# Shaping a minibinder against a bacterial UPF0033 domain

The target is a bacterial UPF0033 domain-containing protein, possibly a single domain of it. Its site combines a short loop with neighboring helices, forming a hydrophobic patch edged by polar and charged side chains.

Target sequence: MDEEIKSKIDLRGVICPMNFVKTKLALEELAQGERLEVILDEGDPMLNVPRSLTAEGHRIVRVEPFDETSEQFRVVVEKG

Starting minibinder, 75 residues: FNSFADFQRWYDETVRPHPKRPRFERNVELLRREWDGVVDRLENGSPDREADEDLESAMLQAMGAFQTLILDQIQ

Predicted complex (target, then binder):
């Protein structure tokens, strides 16, 4: 249940605010409680996208390195 | 915000005179270009009008999030 990802999007190479836009559009396709997986670059995307999602009422369920380099992250967000 | 023009006016009054303005210039230009594209499609015949209307709405919401992000960095 907690690991059931309804949708996945890859935002590597996408900078603010278009990464906000794409994440919001993906979440609009989901019902409350459903989960979206987002791949984000380290740095500004990882600082800013999760904060924006939390401010809008969504919950960050998990954050983990996308691979061994830790230059990219897998973020799971639950629609609020 | 109701349009990119609203965001641009706020940006010009608040951020453009600020020393940290260069941090945001590329992001603002990208947003402007994407906005102009969706508006142009909506005016000239969108292949998927509902998708473009959703995109427009998401961009307006993202302008608010972007404003908050900018204010946090310059204050």
């Amino acid at each position: 249940m907690d690991e059931e990802i309804k949708s996945k999007i890859d935002l590597r190479g996408v900078i603010c605010p278009m990464n906000f836009v794409k994440t919001k559009l993906a979440l609009e396709e989901l019902a409350q409680g459903e989960r979206l997986e987002v791949i984000l670059d380290e740095g500004d995307p990882m600082l800013n996208v999760p904060r924006s999602l939390t401010a809008e009422g969504h919950r960050i369920v998990r954050v983990e390195p996308f691979d061994e380099t830790s230059e990219q992250f897998r973020v799971v967000v639950e629609k609020g | 915000f109701n349009s990119f023009a609203d965001f641009q006016r706020w940006y010009d009054e608040t951020v453009r005179p600020h020393p940290k303005r260069p941090r945001f210039e590329r992001n603002v230009e990208l947003l402007r270009r994407e906005w102009d594209g969706v508006v142009d499609r909506l005016e000239n015949g969108s292949p998927d009008r509902e998708a473009d209307e959703d995109l427009e709405s998401a961009m307006l919401q993202a302008m608010g999030a972007f404003q908050t992000l900018i204010l946090d960095q310059i204050q």

Nothing here is measured: structures and effects on binding alike are model predictions.

The binder's helix 2 lies against target Ile15, Cys16, Pro17 and Met18. Helix 3 covers target Pro17, Phe20 and Val21, reaching Lys24 and Leu25 at one end and Asn48 and Arg51 at the other. Each variant is made from the best design so far, called the reference, and compared with it. Substitutions are always in the binder.

## Around the hydrophobic patch

Problem: Binder Glu34 rests against target Met18. What does Glu34 to Trp do?

Solution: Predicted affinity decreases sharply, and the reference stays. No reliable pose emerges; the large indole may not fit beside Met18.

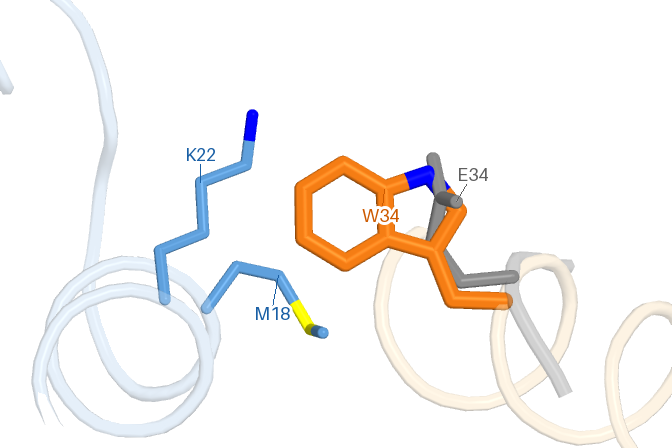
Glu34 to Trp near target Met18 and Lys22, with the old side chain gray, the new one orange and target residues blue. Throughout, dashed lines are the polar contacts of just the one model drawn; a bond that most other predictions lack is treated as absent in the text.

Problem: Binder Ala62 touches target Phe20, and Leu69 touches target Phe20 and Asn48. How does Ala62 to Val fare together with Leu69 to Asn?

Solution: The pair is computed to be strongly unfavorable, leaving the binder's placement uncertain. Crowding at 62 or lost hydrophobic surface at 69 could be responsible.

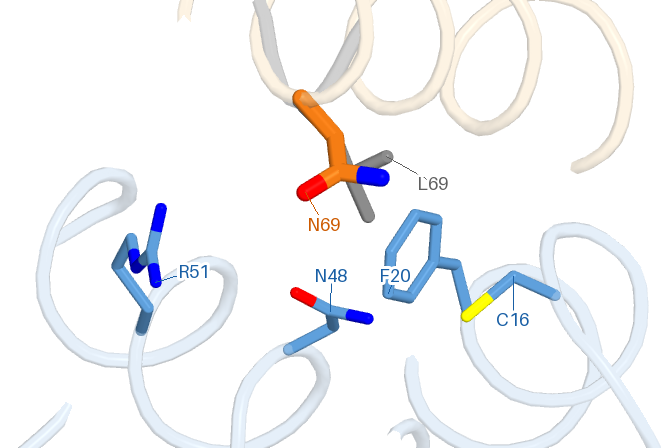
Leu69 to Asn, overlaid on the reference pose, near target Cys16, Phe20, Asn48 and Arg51.

Problem: What follows from Leu31 to Arg, where the leucine lies against target Pro17?

Solution: Predicted affinity decreases greatly. The pose is unresolved, but burying a charge against the nonpolar proline ring is probably costly.

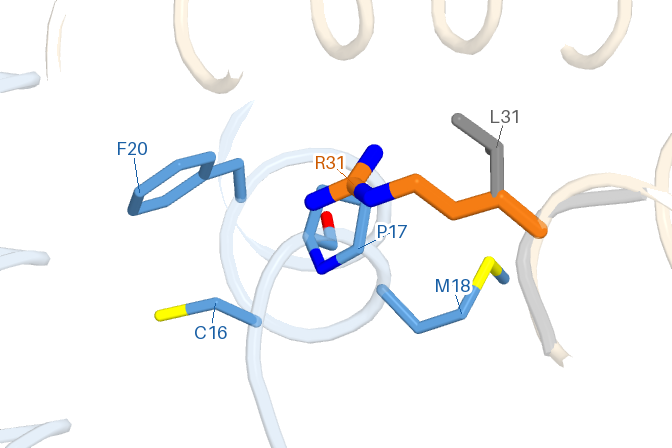
Leu31 to Arg, overlaid on the reference pose, near target Cys16, Pro17, Met18 and Phe20.

Problem: Binder Ala58 contacts target Leu25. What is the effect of Ala58 to Met?

Solution: It is computed to be unfavorable. With no dependable pose, limited room for the longer side chain is only a guess.

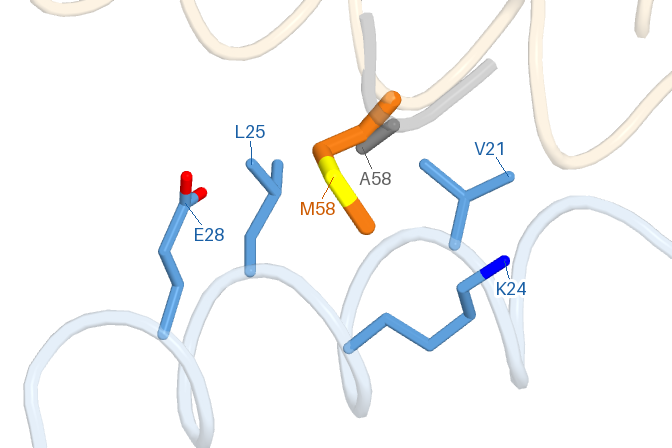
Ala58 to Met near target Val21, Lys24, Leu25 and Glu28.

Problem: Binder Asn27 touches target Cys16 and hydrogen-bonds to its backbone, while Phe66 meets target Pro17. What about Asn27 to Phe with Phe66 to Trp?

Solution: Predicted affinity decreases steeply, and the complex is poorly defined. A phenyl ring cannot make that hydrogen bond, and both substitutions add bulk, so either could be at fault.

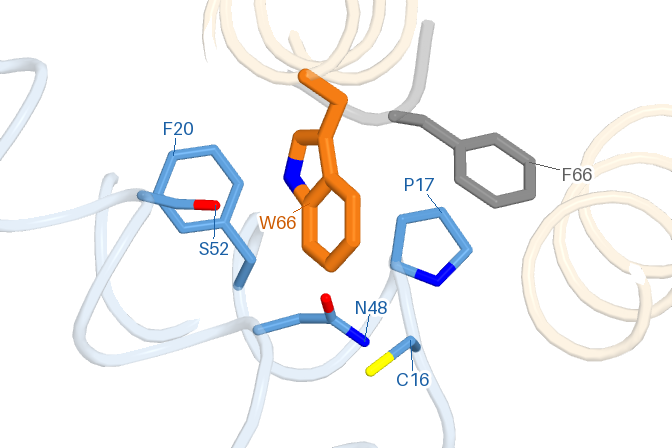
Phe66 to Trp near target Cys16, Pro17, Phe20, Asn48 and Ser52.

Problem: Binder Leu30 sits against target Ile15 and Met18. How does Leu30 to Val compare?

Solution: Predicted affinity increases, making this variant the reference. Valine only grazes those residues, but binder Asn27 gains contact with Ile15. The shorter side chain may let helix 2 settle against the loop.

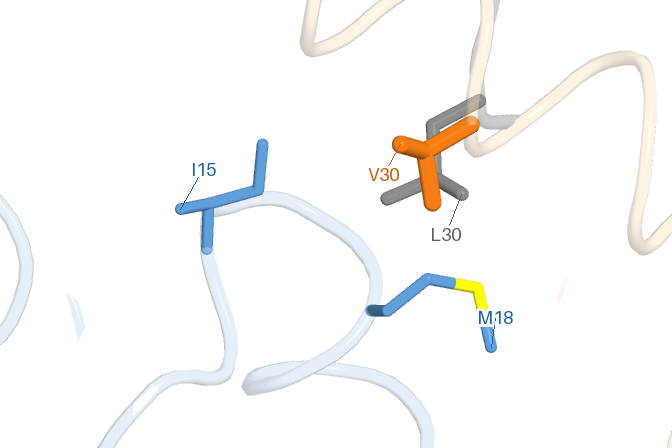
Leu30 to Val beside target Ile15 and Met18.

Problem: What happens with Ala62 to Leu, where the alanine touches target Phe20?

Solution: The substitution is computed to be highly unfavorable and yields no trustworthy pose. Together with the earlier valine variant, this suggests little spare room at 62.

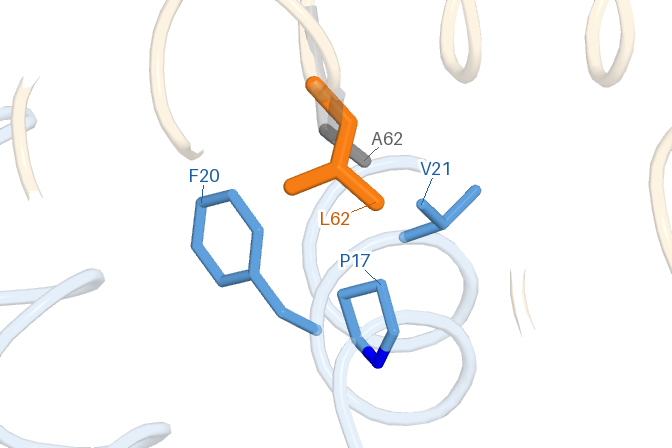
Ala62 to Leu near target Pro17, Phe20 and Val21.

## Helix 2 outside the contact surface

Problem: Binder Arg21 has no lasting contact with the target. What does Arg21 to Ala do?

Solution: It is computed to be favorable and is carried forward. Alanine makes no steady contact either, so the contacts do not explain the gain.

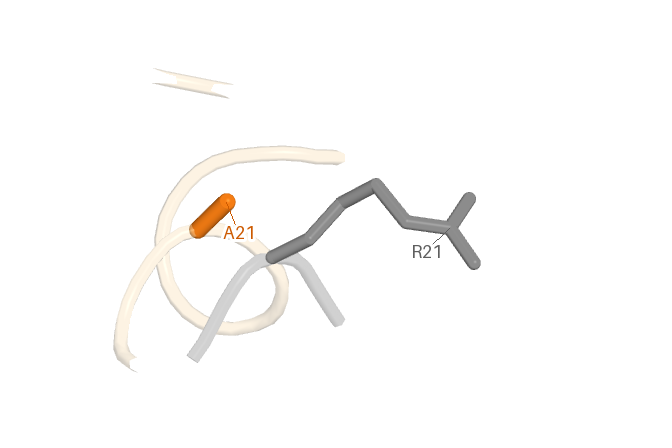
Arg21 to Ala, with no target residue near enough to draw.

## Along helix 3

Problem: Binder Gln61 now touches and hydrogen-bonds to target Lys24, and Leu69 contacts target Phe20 and Asn48. What comes of Gln61 to Val with Leu69 to Met?

Solution: Predicted affinity increases, and both substitutions join the reference. Val61 meets target Phe20 and Lys24, while Met69 reaches target Cys16, Asp44 and Asn48. Binder Ala62 also gains target Pro17, and Gln73 hydrogen-bonds to target Asp44. Nonpolar cover for Phe20 and methionine's flexibility may both help, but their shares cannot be separated.

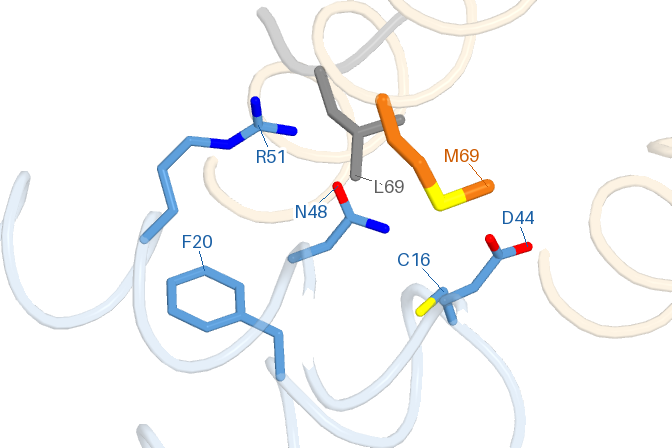
Leu69 to Met among target Cys16, Phe20, Asp44, Asn48 and Arg51.

Problem: Binder Phe66 leans on target Pro17. How does Phe66 to Leu fare?

Solution: This variant is computed to be favorable and becomes the reference. Leucine keeps the proline contact, perhaps fitting more easily than a rigid aromatic ring.

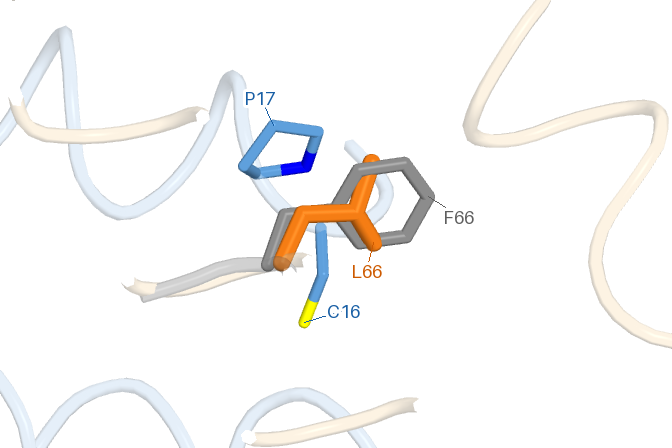
Phe66 to Leu beside target Cys16 and Pro17.

Problem: Binder Ala62 touches target Pro17 and Phe20; Met69 touches target Cys16, Asp44 and Asn48. What about Ala62 to Gly with Met69 to Phe?

Solution: Predicted affinity is essentially unchanged, so neither is kept. Gly62 makes only faint contact, Phe69 meets target Asp44, Leu47 and Asn48, and binder Gln73 loses its hydrogen bond. Gains and losses may cancel.

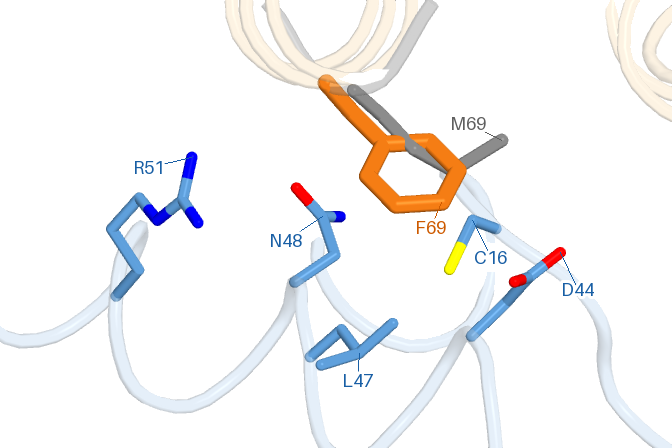
Met69 to Phe among target Cys16, Asp44, Leu47, Asn48 and Arg51.

Problem: Binder Arg33 has no steady target partner, and Asp54 lies near the like charge of target Glu28. What do Arg33 to Lys and Asp54 to Arg do together?

Solution: The pair is computed to be neutral, and the reference stands. Lys33 also lacks a partner, and Arg54 merely brushes target Leu25 and Glu28. Charge may matter little this far out.

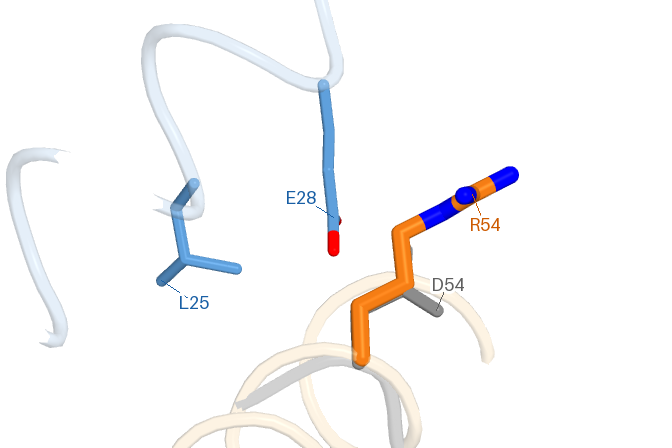
Asp54 to Arg near target Leu25 and Glu28.

## The target's loop and adjoining proline

Problem: Binder Asn27 hydrogen-bonds to the backbone of target Cys16. What is the effect of Asn27 to Ser?

Solution: Predicted affinity decreases sharply. Serine retains the bond, but binder Val30 loses target Ile15. Making the bond with a shorter side chain may shift helix 2.

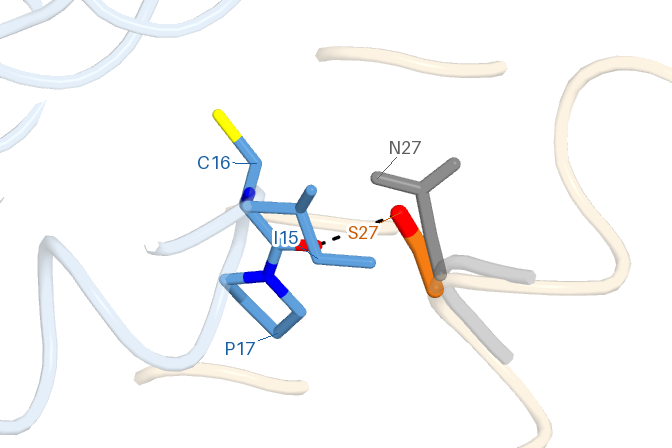
Asn27 to Ser beside target Ile15, Cys16 and Pro17.

Problem: Binder Leu66 contacts target Pro17. How does Leu66 to Val compare?

Solution: It is computed to be unfavorable. Valine still touches Pro17, and binder Val30 gains target Met18, but Met69 loses target Asp44. Leucine's reach probably spaces helix 3 better.

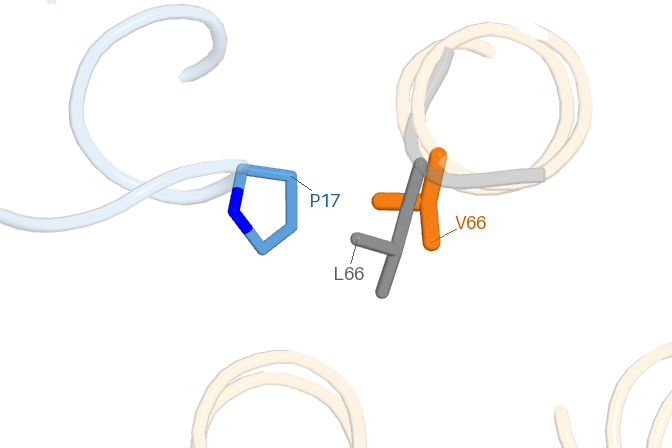
Leu66 to Val beside target Pro17.

## The polar rim

Problem: Binder Ala58 now touches target Lys24 and Leu25. What follows from Ala58 to Arg?

Solution: Predicted affinity decreases greatly. Arginine contacts Lys24 and forms a salt bridge with target Glu28, yet binder Met59 loses target Val21, and Val61 loses target Phe20 and Lys24. The long side chain seems to gain its ion pair at the expense of central packing.

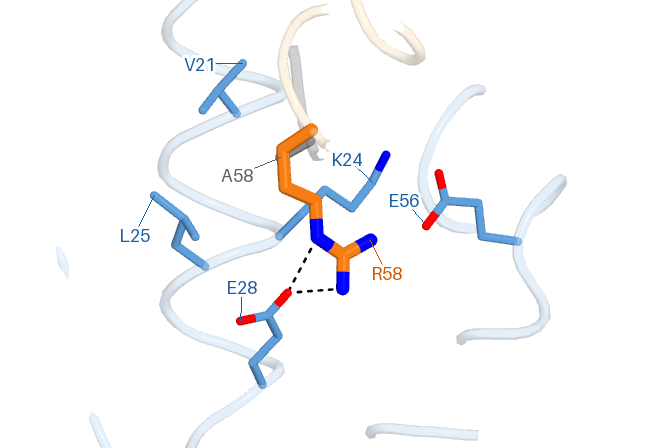
Ala58 to Arg near target Val21, Lys24, Leu25, Glu28 and Glu56.

Problem: With Ala58 against target Lys24 and Leu25, and Val61 against target Phe20 and Lys24, what do Ala58 to Val and Val61 to His do?

Solution: Together they are computed to be unfavorable. Val58 adds target Val21, but His61 only skims target Phe20, Lys24 and Glu56, and binder Met59 loses target Met18. Bulk at 58 or poorer packing at 61 could explain it.

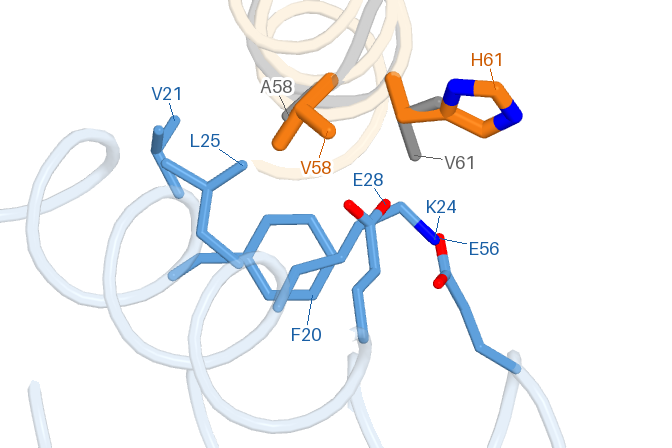
Ala58 to Val and Val61 to His near target Phe20, Val21, Lys24, Leu25, Glu28 and Glu56.

Problem: Binder Ala65 rests on target Phe20. What happens with Ala65 to Glu?

Solution: Predicted affinity decreases. Glutamate keeps that contact and hydrogen-bonds to target Ser52, but approaches target Glu56, while binder Ala62 loses Phe20. Repulsion and looser packing likely outweigh the new bond.

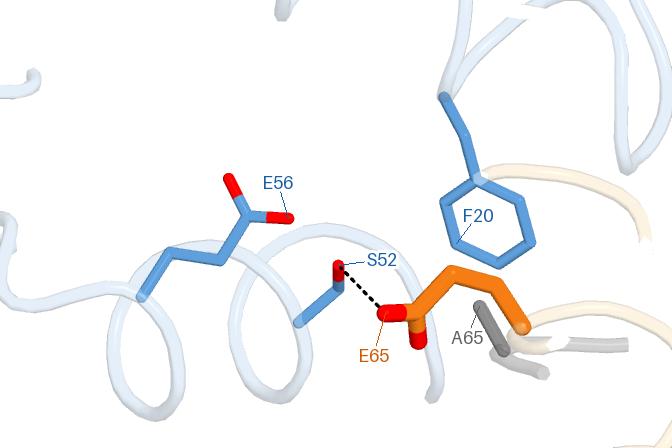
Ala65 to Glu near target Phe20, Ser52 and Glu56.

Problem: What about Asn27 to Gln, at the hydrogen bond to the backbone of target Cys16?

Solution: This is computed to be strongly unfavorable. Glutamine touches Cys16 without the bond, binder Val30 loses target Ile15, and Met69 loses target Asp44. The extra methylene probably misplaces the amide.

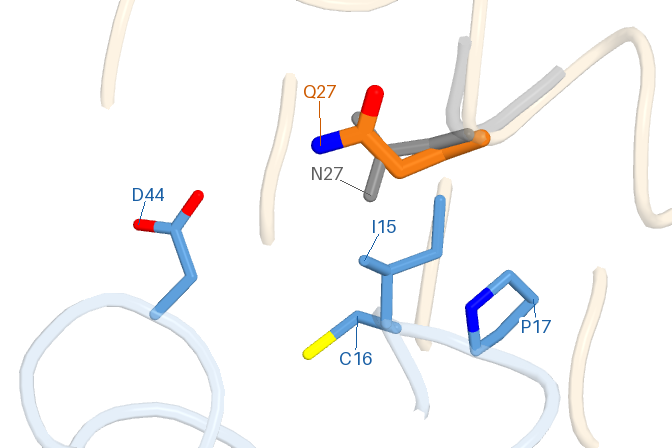
Asn27 to Gln near target Ile15, Cys16, Pro17 and Asp44.

Problem: Binder Asp72 forms a salt bridge with target Arg51. How does Asp72 to Asn fare?

Solution: Predicted affinity holds about level, and aspartate stays. Asparagine hardly reaches Arg51, suggesting that the bridge adds little, perhaps because water competes for both charges.

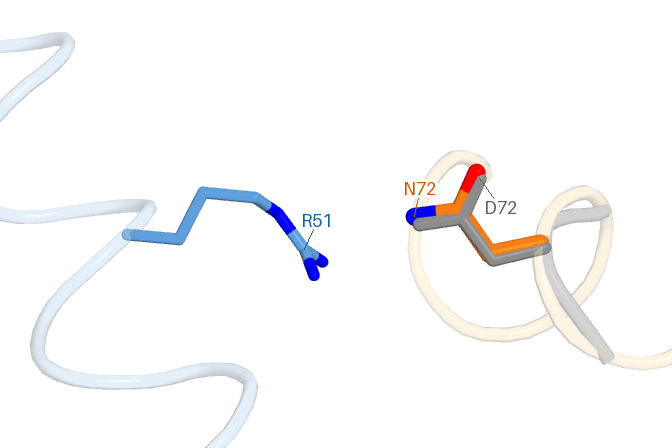
Asp72 to Asn beside target Arg51.

## The whole interface

The best design carries Arg21 to Ala, Leu30 to Val, Gln61 to Val, Phe66 to Leu and Leu69 to Met. Its predicted affinity is far above that of the start, and its interface is modelled with confidence.

Final sequence: FNSFADFQRWYDETVRPHPKAPRFERNVEVLRREWDGVVDRLENGSPDREADEDLESAMLVAMGALQTMILDQIQ

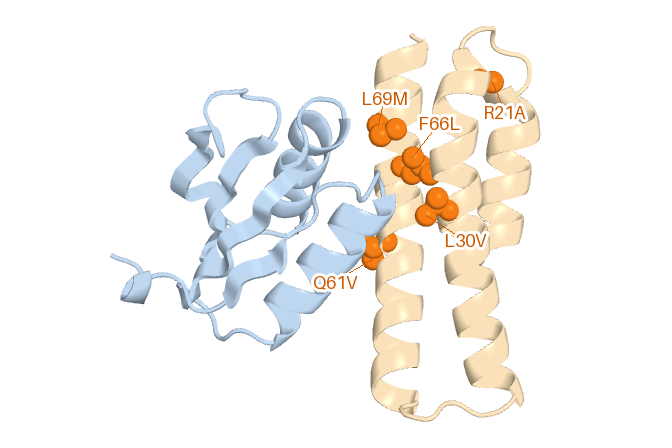
The final complex, with the target pale blue, the binder pale orange and side chains that differ from the start as orange spheres.

The predictions favor a closely fitted, mostly nonpolar binder face with one precise polar contact. On helix 2, that means Asn27 bonding to the backbone of target Cys16, a compact Val30 against target Ile15, Leu31 on target Pro17, and Glu34 rather than tryptophan beside target Met18. On helix 3, they favor alanine at 58, 62 and 65, where the binder passes over target Leu25 and Phe20, and a medium-sized Leu66 on target Pro17. The hydrophobic Val61 and Met69 are supported as a pair.

They disfavor added bulk at binder positions 34, 58 and 62, arginine at 31, glutamate at 65, and either a shorter or a longer side chain at 27. The charge changes tried at 54 and 72 make little computed difference, and a new salt bridge or hydrogen bond does not appear to repay disturbed packing around target Phe20.